The binder covers a largely hydrophobic patch on the outer membrane protein TolC from Leptospira ryugenii. Helices and loops both contribute leucine, isoleucine and phenylalanine side chains to this surface, with serine, asparagine and acidic residues among them.

Target sequence: MKIDEALQIMQSSLDSLKESEVIKVSIKVTPELVLLGKGSPFDSLGFVTLMTEMEDRMSRLTGQDIFFNIMEVSNFNIDNPFLSAQAFGEYMISLV

The binder is a 112-residue nanobody with three binding loops, CDR1 to CDR3.

Starting sequence: EVQLVESGGGLVQAGGSLRLSCVASGIPGGLIAMAWYRQPPGNERDWVATIFEDYTSYADSVKGRFTVSRDNAKNTLYLQMNSLEPEDTATYYCWDVINQIWGQGTLVTVSS

Co-folded model of the target and the binder:
């Protein structure tokens, strides 16, 4: 999996969240999009649903049972949590 | 709108215990990632503890003395503080990591 493919999985997941009205606005995925922390557009429901949607899409694409563990993201710091789309995309690549 | 209200602060003698509560409202999806911070008088706000799903982490200065927990049925975050020391004196704040909302704080004073 390449970073562009990981970011596309994120985009498809966000488009589904908008369609189901879990998020109220369309969100364009850029490498700089903040998924968690200062500058994030997500509330708790949006964040959890996004993670679940991406897990489901990756599991279908890879044929594996994919479950995210944010504690495993490189440089993730539980005492000051921050997560960009780029960093999470790199984590997604590491799982396949 | 998400709001966080801390309570349970007060004056306690060194060696004592205190339990702080943080009641959340307006959080669709529940309490997923929550933290406690504290601001000692005249100092910057310092991280104390985080609870993220099933994971907890603590600042070295409070490990073994403080326990963070939550009750999602009550939308409440807790901080159990045991073996309190005068250096634990601070205003304690809860922080919702995902929604990026601070509470207004509750003052804890530990007397020697």
């Amino acid at each position: 999996m390449k970073i562009d493919e990981a970011l596309q999985i994120m985009q498809s997941s966000l488009d589904s969240l908008k369609e189901s009205e879990v998020i109220k606005v369309s969100i364009k995925v850029t490498p700089e999009l903040v998924l968690l922390g200062k500058g994030s557009p997500f509330d708790s429901l949006g964040f959890v649903t996004l993670m679940t949607e991406m897990e489901d899409r990756m599991s279908r694409l890879t044929g594996q049972d994919i479950f995210f563990n944010i504690m495993e993201v490189s440089n993730f710091n539980i005492d000051n949590p921050f997560l960009s789309a780029q960093a999470f995309g790199e984590y997604m690549i590491s799982l396949v | 709108e998400v709001q966080l209200v801390e309570s349970g602060g007060g004056l306690v003698q060194a060696g004592g215990s205190l339990r702080l509560s943080c009641v959340a409202s307006g959080i669709p999806g529940g309490l997923i990632a929550m933290a406690w911070y504290r601001q000692p008088p005249g100092n910057e706000r310092d991280w104390v503890a985080t609870i993220f799903e099933d994971y907890t982490s603590y600042a070295d200065s409070v490990k073994g003395r403080f326990t963070v927990s939550r009750d999602n049925a009550k939308n409440t975050l807790y901080l159990q503080m045991n073996s309190l020391e005068p250096e634990d004196t601070a205003t304690y704040y809860c922080w919702d990591v995902i929604n990026q909302i601070w509470g207004q704080g509750t003052l804890v004073t530990v007397s020697s």

Numbering is sequential along each chain and follows no antibody scheme. All structures and outcomes here are computed, and none has been tested experimentally. Each variant is made from, and compared with, the best design so far, called the working design.

## Ile27 to Asp, Ile32 to Pro

In the binder's CDR1, Ile27 grazes target Ser44 and Ile32 rests against target Val48. With Asp and Pro in their places, predicted affinity falls far below that of the starting design. No reliable pose emerges. Proline may distort the loop, but its effect cannot be separated from that of the added charge.

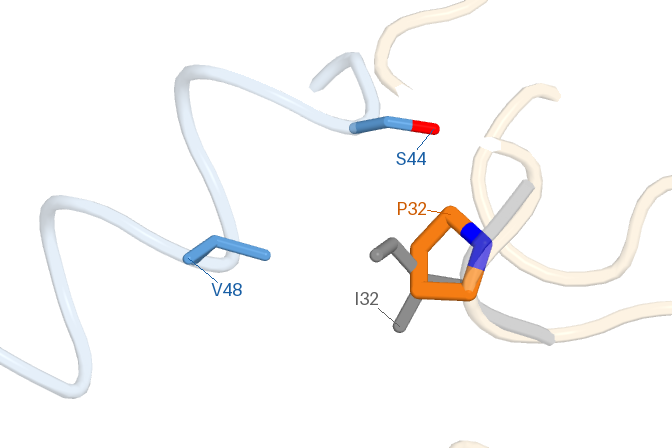
Ile32 to Pro, laid onto the earlier pose, with the old side chain gray, the new one orange, and target Ser44 and Val48 blue. Only one of the repeated predictions is pictured each time, with dashes for its possible hydrogen bonds; the discussion ignores those that don't recur across predictions.

## Gly29 to Ala

Gly29, also in CDR1, only brushes target Leu45. The Ala mutant is expected to bind more avidly than the working design. Ala29 packs against target Ser44, although binder Pro28 loses its backbone hydrogen bond to Leu45. The methyl group may fill a small space or steady the loop. Ala29 is carried forward.

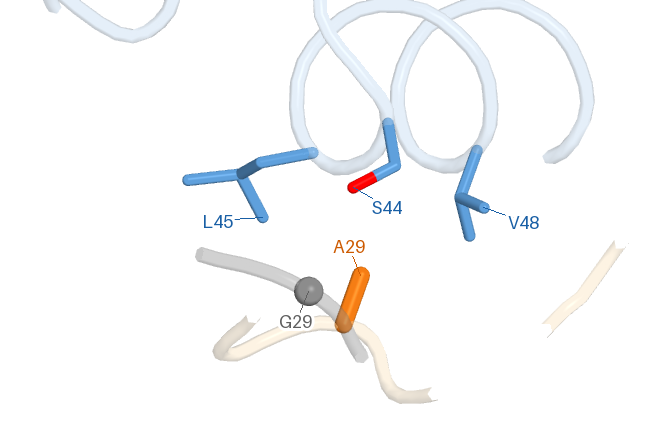
Gly29 to Ala beside target Ser44, Leu45 and Val48.

## Tyr55 to Trp, Ser57 to Lys

In CDR2, Tyr55 hydrogen-bonds to target Asn69 and lies against it and Met71, while binder Ser57 touches target Ile78. In the model, Trp and Lys together render the binder far less sticky. It finds no dependable placement, perhaps because the larger side chains crowd the interface.

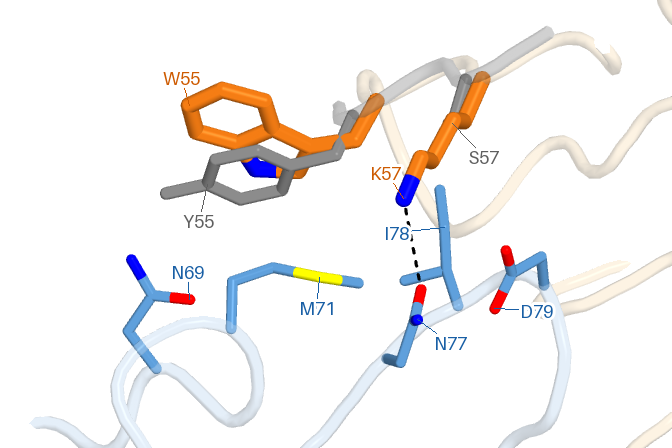
Tyr55 to Trp and Ser57 to Lys near target Asn69, Met71 and Ile78.

## Tyr55 to Trp

Here Trp alone replaces Tyr55, the partner of target Asn69 and Met71. If this substitution goes ahead, the working design is predicted to remain much the better binder. Trp55 reaches target Met71 and Ile78 but leaves Asn69, suggesting that the larger ring sits differently. The loss therefore does not require Lys57.

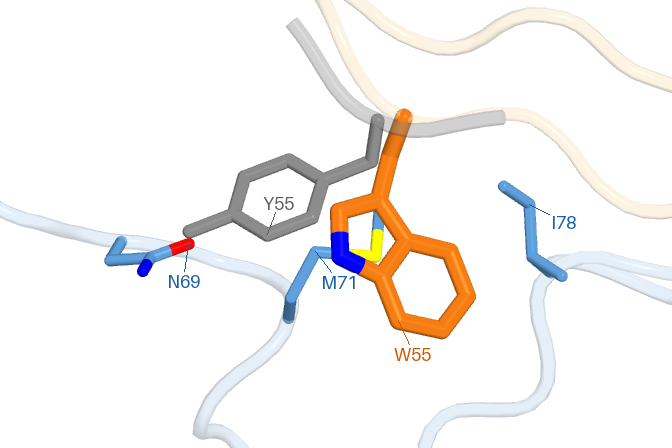
Tyr55 to Trp with target Asn69, Met71 and Ile78.

## Ile32 to Leu, Ser57 to Leu

Leucine replaces both Ile32, which contacts target Val48, and Ser57, which contacts target Ile78. The binder bearing this pair greatly underperforms the working design in the prediction. Its pose is too uncertain to assign blame, but evidently a hydrophobic patch does not welcome every hydrophobic side chain.

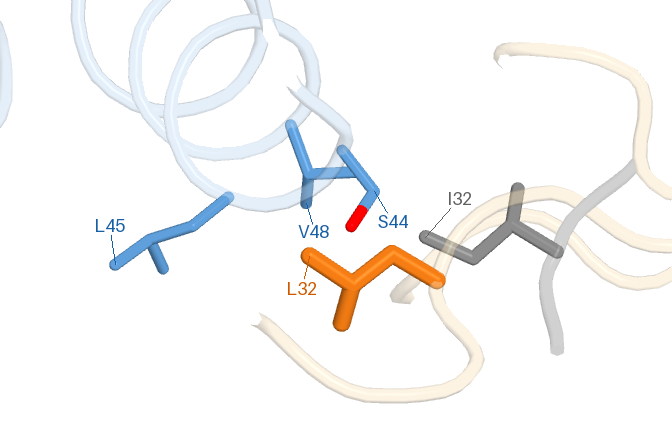
Ile32 to Leu near target Ser44, Leu45 and Val48.

## Asp54 to Gly, Gln100 to Asn

Asp54 in CDR2 has no stable target contact, and Gln100 in CDR3 hydrogen-bonds to the backbone of target Gly37. With Gly and Asn substituted, computed affinity drops sharply. No clear pose is found. Glycine could loosen CDR2, or the shorter amide could fall short of its partner.

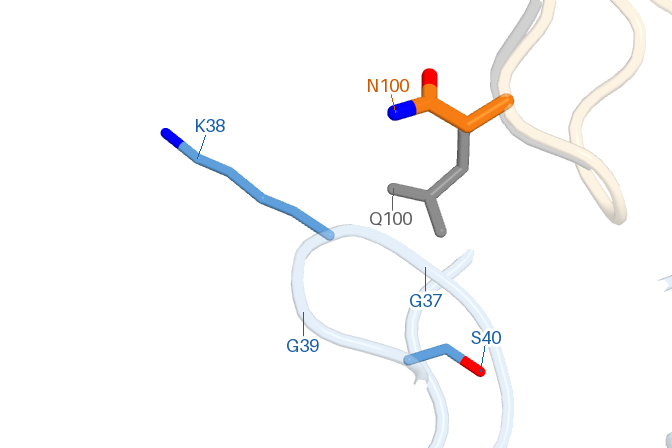
Gln100 to Asn, laid onto the earlier pose, near target Gly37 through Ser40.

## Ile27 to Thr, Tyr55 to Lys

Binder Ile27 lightly touches target Ser44, and binder Tyr55 engages target Asn69 and Met71. The double mutant is expected to bind far less avidly than the working design. Thr27 has no lasting contact, Lys55 only skims Asn69, and the pose shifts, pulling binder Phe52 off target Leu36 and Ile78. The missing ring may have helped position CDR2.

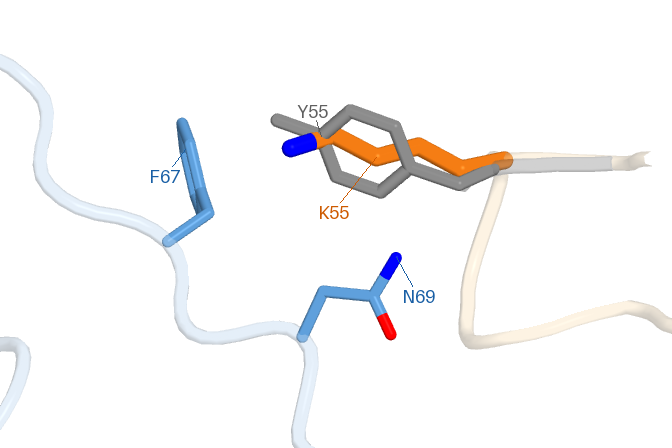
Tyr55 to Lys near target Phe67 and Asn69, with the old binder laid onto the new pose.

## Ser57 to Gly, Asn99 to Lys

Binder Ser57 meets target Ile78, while Asn99 in CDR3 hydrogen-bonds to the backbone and side chain of target Ser44. As modelled, Gly and Lys make the binder much less sticky. There is no trustworthy pose to inspect. Lysine may be too long to reproduce those bonds, though the glycine could also contribute.

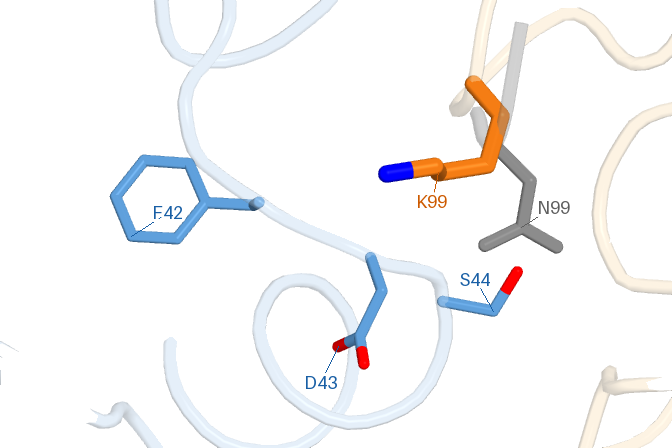
Asn99 to Lys near target Phe42, Asp43 and Ser44.

## Tyr55 to Glu

An acidic side chain replaces the binder ring that lies against target Asn69 and Met71. Given this substitution, the working design is expected to stay the better binder. Glu55 scarcely reaches Asn69, the pose shifts, and binder Phe52 again leaves target Leu36 and Ile78. Similar shifts with opposite charges point to loss of the ring as the likely cause.

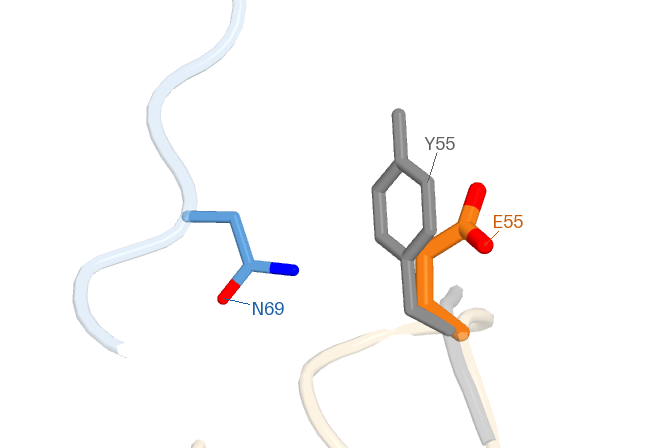
Tyr55 to Glu beside target Asn69, with the old binder laid onto the new pose.

## Ala33 to Phe, Asn99 to Asp

Ala33 in CDR1 makes no consistent target contact, and binder Asn99 hydrogen-bonds to target Ser44. The binder bearing Phe33 and Asp99 is predicted to outperform the working design. Phe33 nestles among target Leu36, Phe76, Ile78 and Pro81. Asp99 keeps both hydrogen bonds and packs against Ser44, despite the like charge of target Asp43 nearby. Burying the ring plausibly helps, but neither substitution is tested alone. Both are carried forward, joining Ala29.

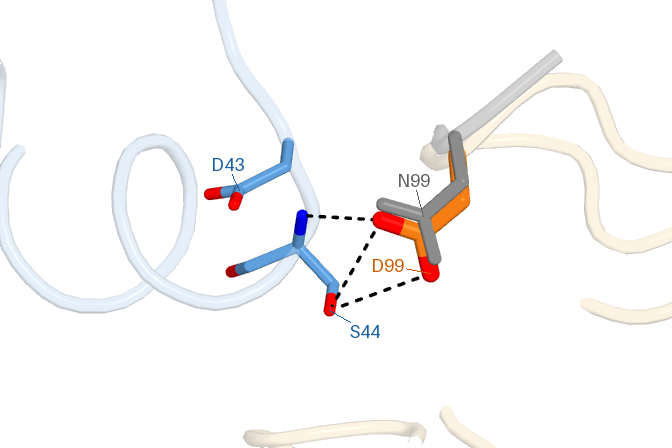
Asn99 to Asp beside target Asp43 and Ser44.

## Tyr55 to Trp, alongside Phe33 and Asp99

In the updated working design, Tyr55 still contacts target Asn69 and Met71. With Trp here, predicted affinity decreases. The ring now lies against target Phe68 and Asn69, while binder Phe33 loses target Pro81. Trp fares poorly in both backgrounds despite different contacts, suggesting that it is too bulky.

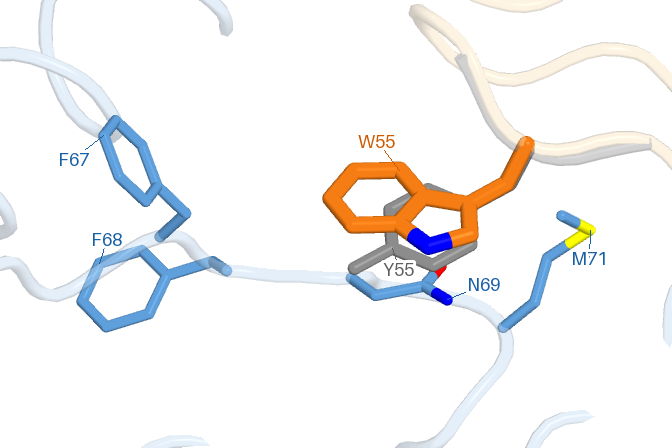
Tyr55 to Trp near target Phe68, Asn69 and Met71, with the old binder laid onto the new pose.

## Asp99 to Ser

Binder Asp99 hydrogen-bonds to target Ser44 and sits close to target Asp43. The Ser mutant is predicted to bind far less avidly than the working design. Ser99 makes only glancing contact with target Phe42, Asp43 and Ser44. The lost hydrogen bonds apparently matter more than relief from charge repulsion.

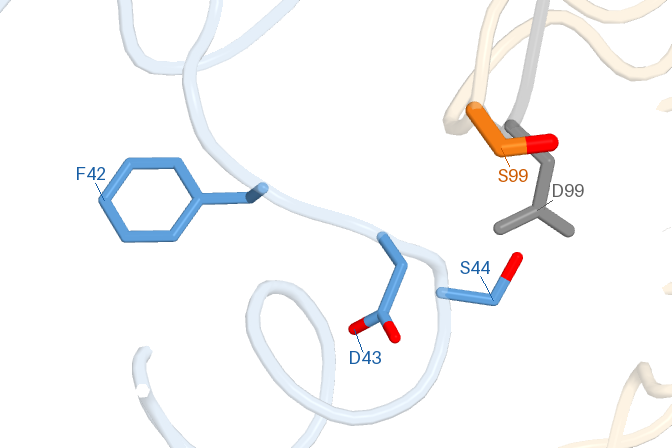
Asp99 to Ser with target Phe42, Asp43 and Ser44.

## Pro28 to Thr, Phe33 to Tyr

Binder Pro28 leans on target Leu45, and binder Phe33 sits among target Leu36, Phe76, Ile78 and Pro81. In the prediction, Thr and Tyr leave the binder far less sticky. Thr28 nearly loses Leu45, and binder Ala29 leaves target Val48. Tyr33 keeps the ring contacts and adds a hydrogen bond to the Ile78 backbone. The cost may come from a looser loop or from burying a hydroxyl.

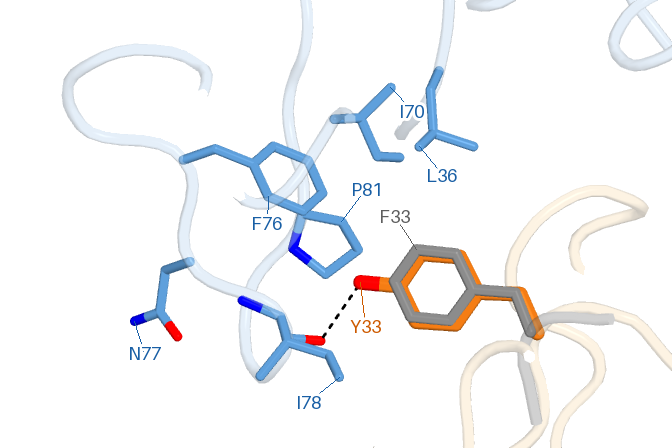
Phe33 to Tyr among target Leu36, Phe76, Ile78 and Pro81.

## Thr50 to Val, Tyr55 to Ile

In CDR2, Thr50 touches target Ile78, and Tyr55 engages target Asn69 and Met71. If both are replaced, the working design is predicted to be the better binder by far. Val50 contacts Met71 and Ile78, while Ile55 retains only packing against Asn69. A branched side chain may stand in poorly for a flat ring, although Val50 could share the blame.

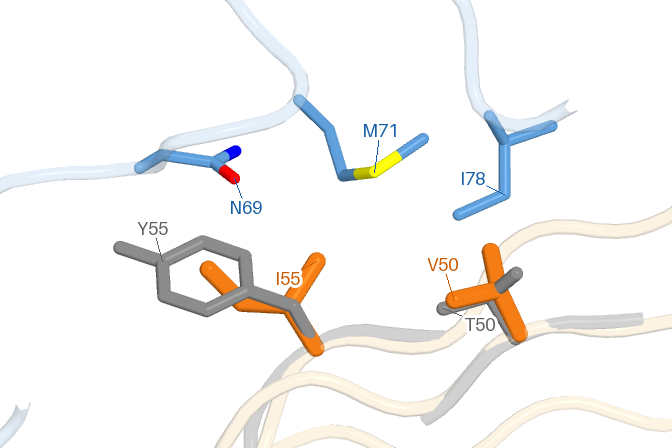
Tyr55 to Ile and Thr50 to Val near target Asn69, Met71 and Ile78, with the old binder laid onto the new pose.

## Val97 to Pro

Val97 in CDR3 rests on target Pro81. The binder bearing proline here falls far short of the working design in the model. The Pro81 contact survives, but binder Phe33 loses target Phe76 and Ile78. Proline restricts the backbone and removes an amide hydrogen, which may disturb the neighboring loop.

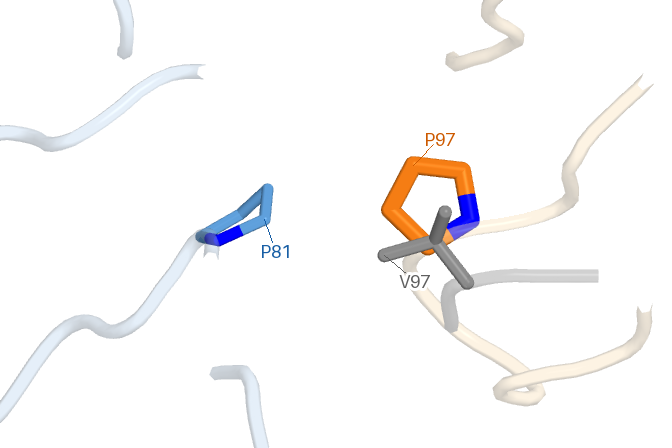
Val97 to Pro beside target Pro81.

## Ala29 to Gly, Ser57 to Lys

Binder Ala29 now contacts target Ser44 and Val48, while binder Ser57 just grazes target Ile78. With Gly and Lys, computed affinity decreases relative to the working design. Gly29 forms a backbone hydrogen bond to Ser44, and Lys57 lies against Ile78. A charge beside that hydrophobic residue may be unfavorable, but the pair does not isolate it.

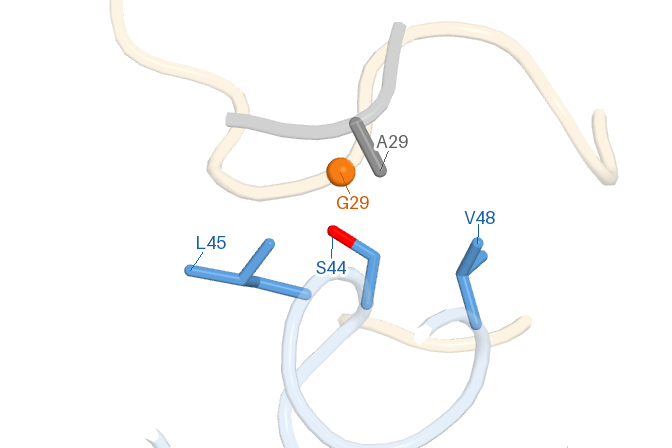
Ala29 to Gly near target Ser44, Leu45 and Val48.

## Ala29 to Tyr, Ile98 to Ser

Binder Ala29 touches target Ser44 and Val48, and Ile98 in CDR3 fits against target Leu36, Ser44 and Phe47. This mutant is expected to bind much less avidly than the working design. Tyr29 adds a backbone hydrogen bond to Ser44 and contact with target Leu45, but Ser98 keeps only Ser44. Losing hydrophobic packing at 98 is a plausible cause, as is crowding by tyrosine.

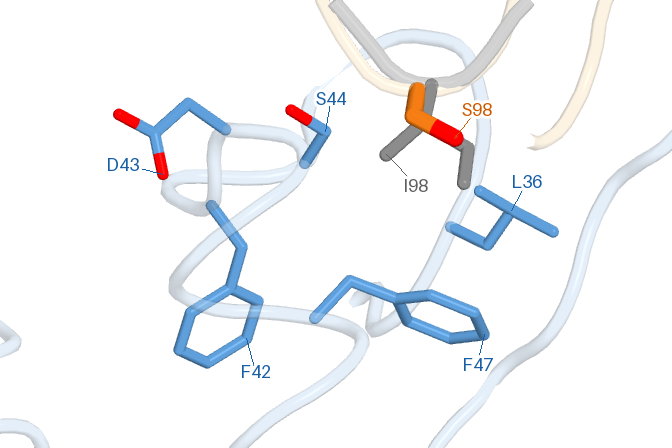
Ile98 to Ser near target Leu36, Ser44 and Phe47.

## Tyr55 to Phe

This substitution removes the hydroxyl from binder Tyr55, which hydrogen-bonds to target Asn69 and also touches Met71. As modelled, it leaves the binder about as sticky as before. Phe55 lies against target Phe67 and Asn69 without the hydrogen bond, suggesting that the ring matters more than the hydroxyl. The working design keeps Tyr55.

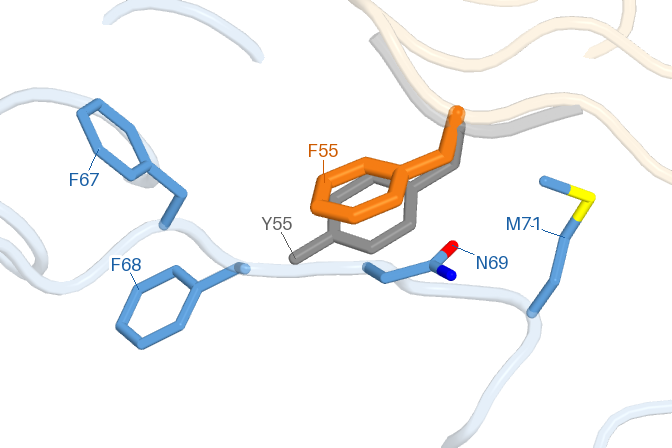
Tyr55 to Phe near target Phe67, Asn69 and Met71, with the old binder laid onto the new pose.

## Ala29 to Gly, Ile98 to Val

Both binder residues lose one carbon: Ala29, against target Ser44 and Val48, and Ile98, against target Leu36, Ser44 and Phe47. If both substitutions go ahead, the working design is predicted to be outperformed. Val98 keeps the isoleucine's partners, the Gly29 backbone hydrogen-bonds to Ser44, and binder Ile32 gains Val48. Gly29 also appears in a losing pair with Lys57, so its own contribution is unclear. The smaller residues may let the loops settle together, and both are kept.

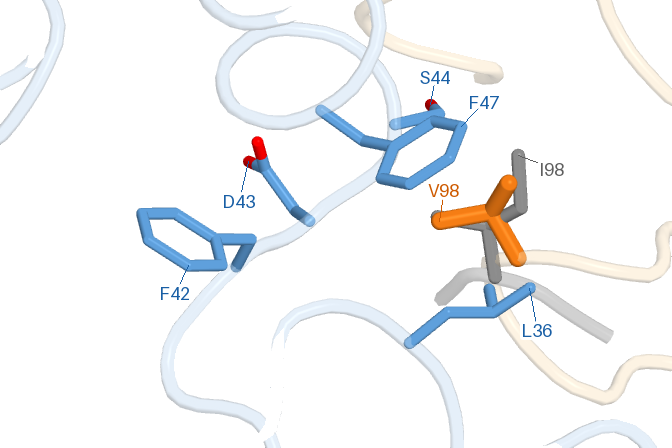
Ile98 to Val near target Leu36, Ser44 and Phe47.

## What the predictions favor

This last variant is the best overall, with predicted binding far better than at the start. It carries Ala33 to Phe, Ile98 to Val and Asn99 to Asp, and position 29 has returned to glycine.

Final sequence: EVQLVESGGGLVQAGGSLRLSCVASGIPGGLIFMAWYRQPPGNERDWVATIFEDYTSYADSVKGRFTVSRDNAKNTLYLQMNSLEPEDTATYYCWDVVDQIWGQGTLVTVSS

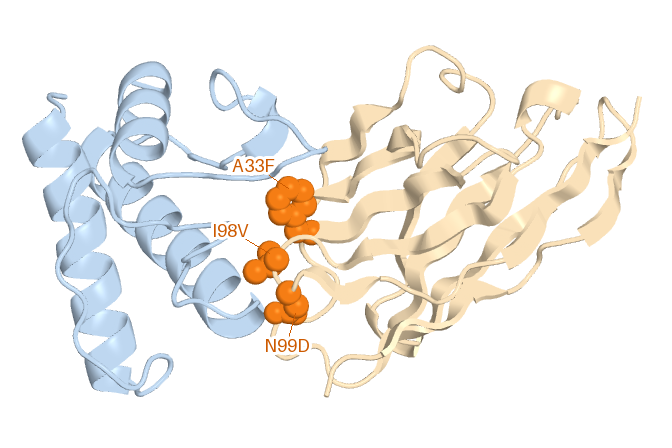
The final complex, with the target pale blue, the binder pale orange, and side chains that differ from the start as orange spheres.

The predictions favor closely fitted hydrophobic side chains on the binder. In the final design, Phe33 meets target Ile70, Phe76 and Ile78, Val98 meets target Leu36 and Phe47, and Val97 meets target Ile78 and Pro81. Binder Pro28 and Ile32 cover target Leu45 and Val48, with a small residue at 29. Position 99 appears to need a side chain that can hydrogen-bond to target Ser44, as Asp and Asn do. Position 55 favors a single aromatic ring, Tyr or Phe, against target Asn69.

Single substitutions argue against Trp or Glu at binder position 55, Pro at 97 and Ser at 99. Replacing Pro28, Ile32 or Ser57, or making 98 polar, also looks unfavorable, though that evidence comes only from paired substitutions.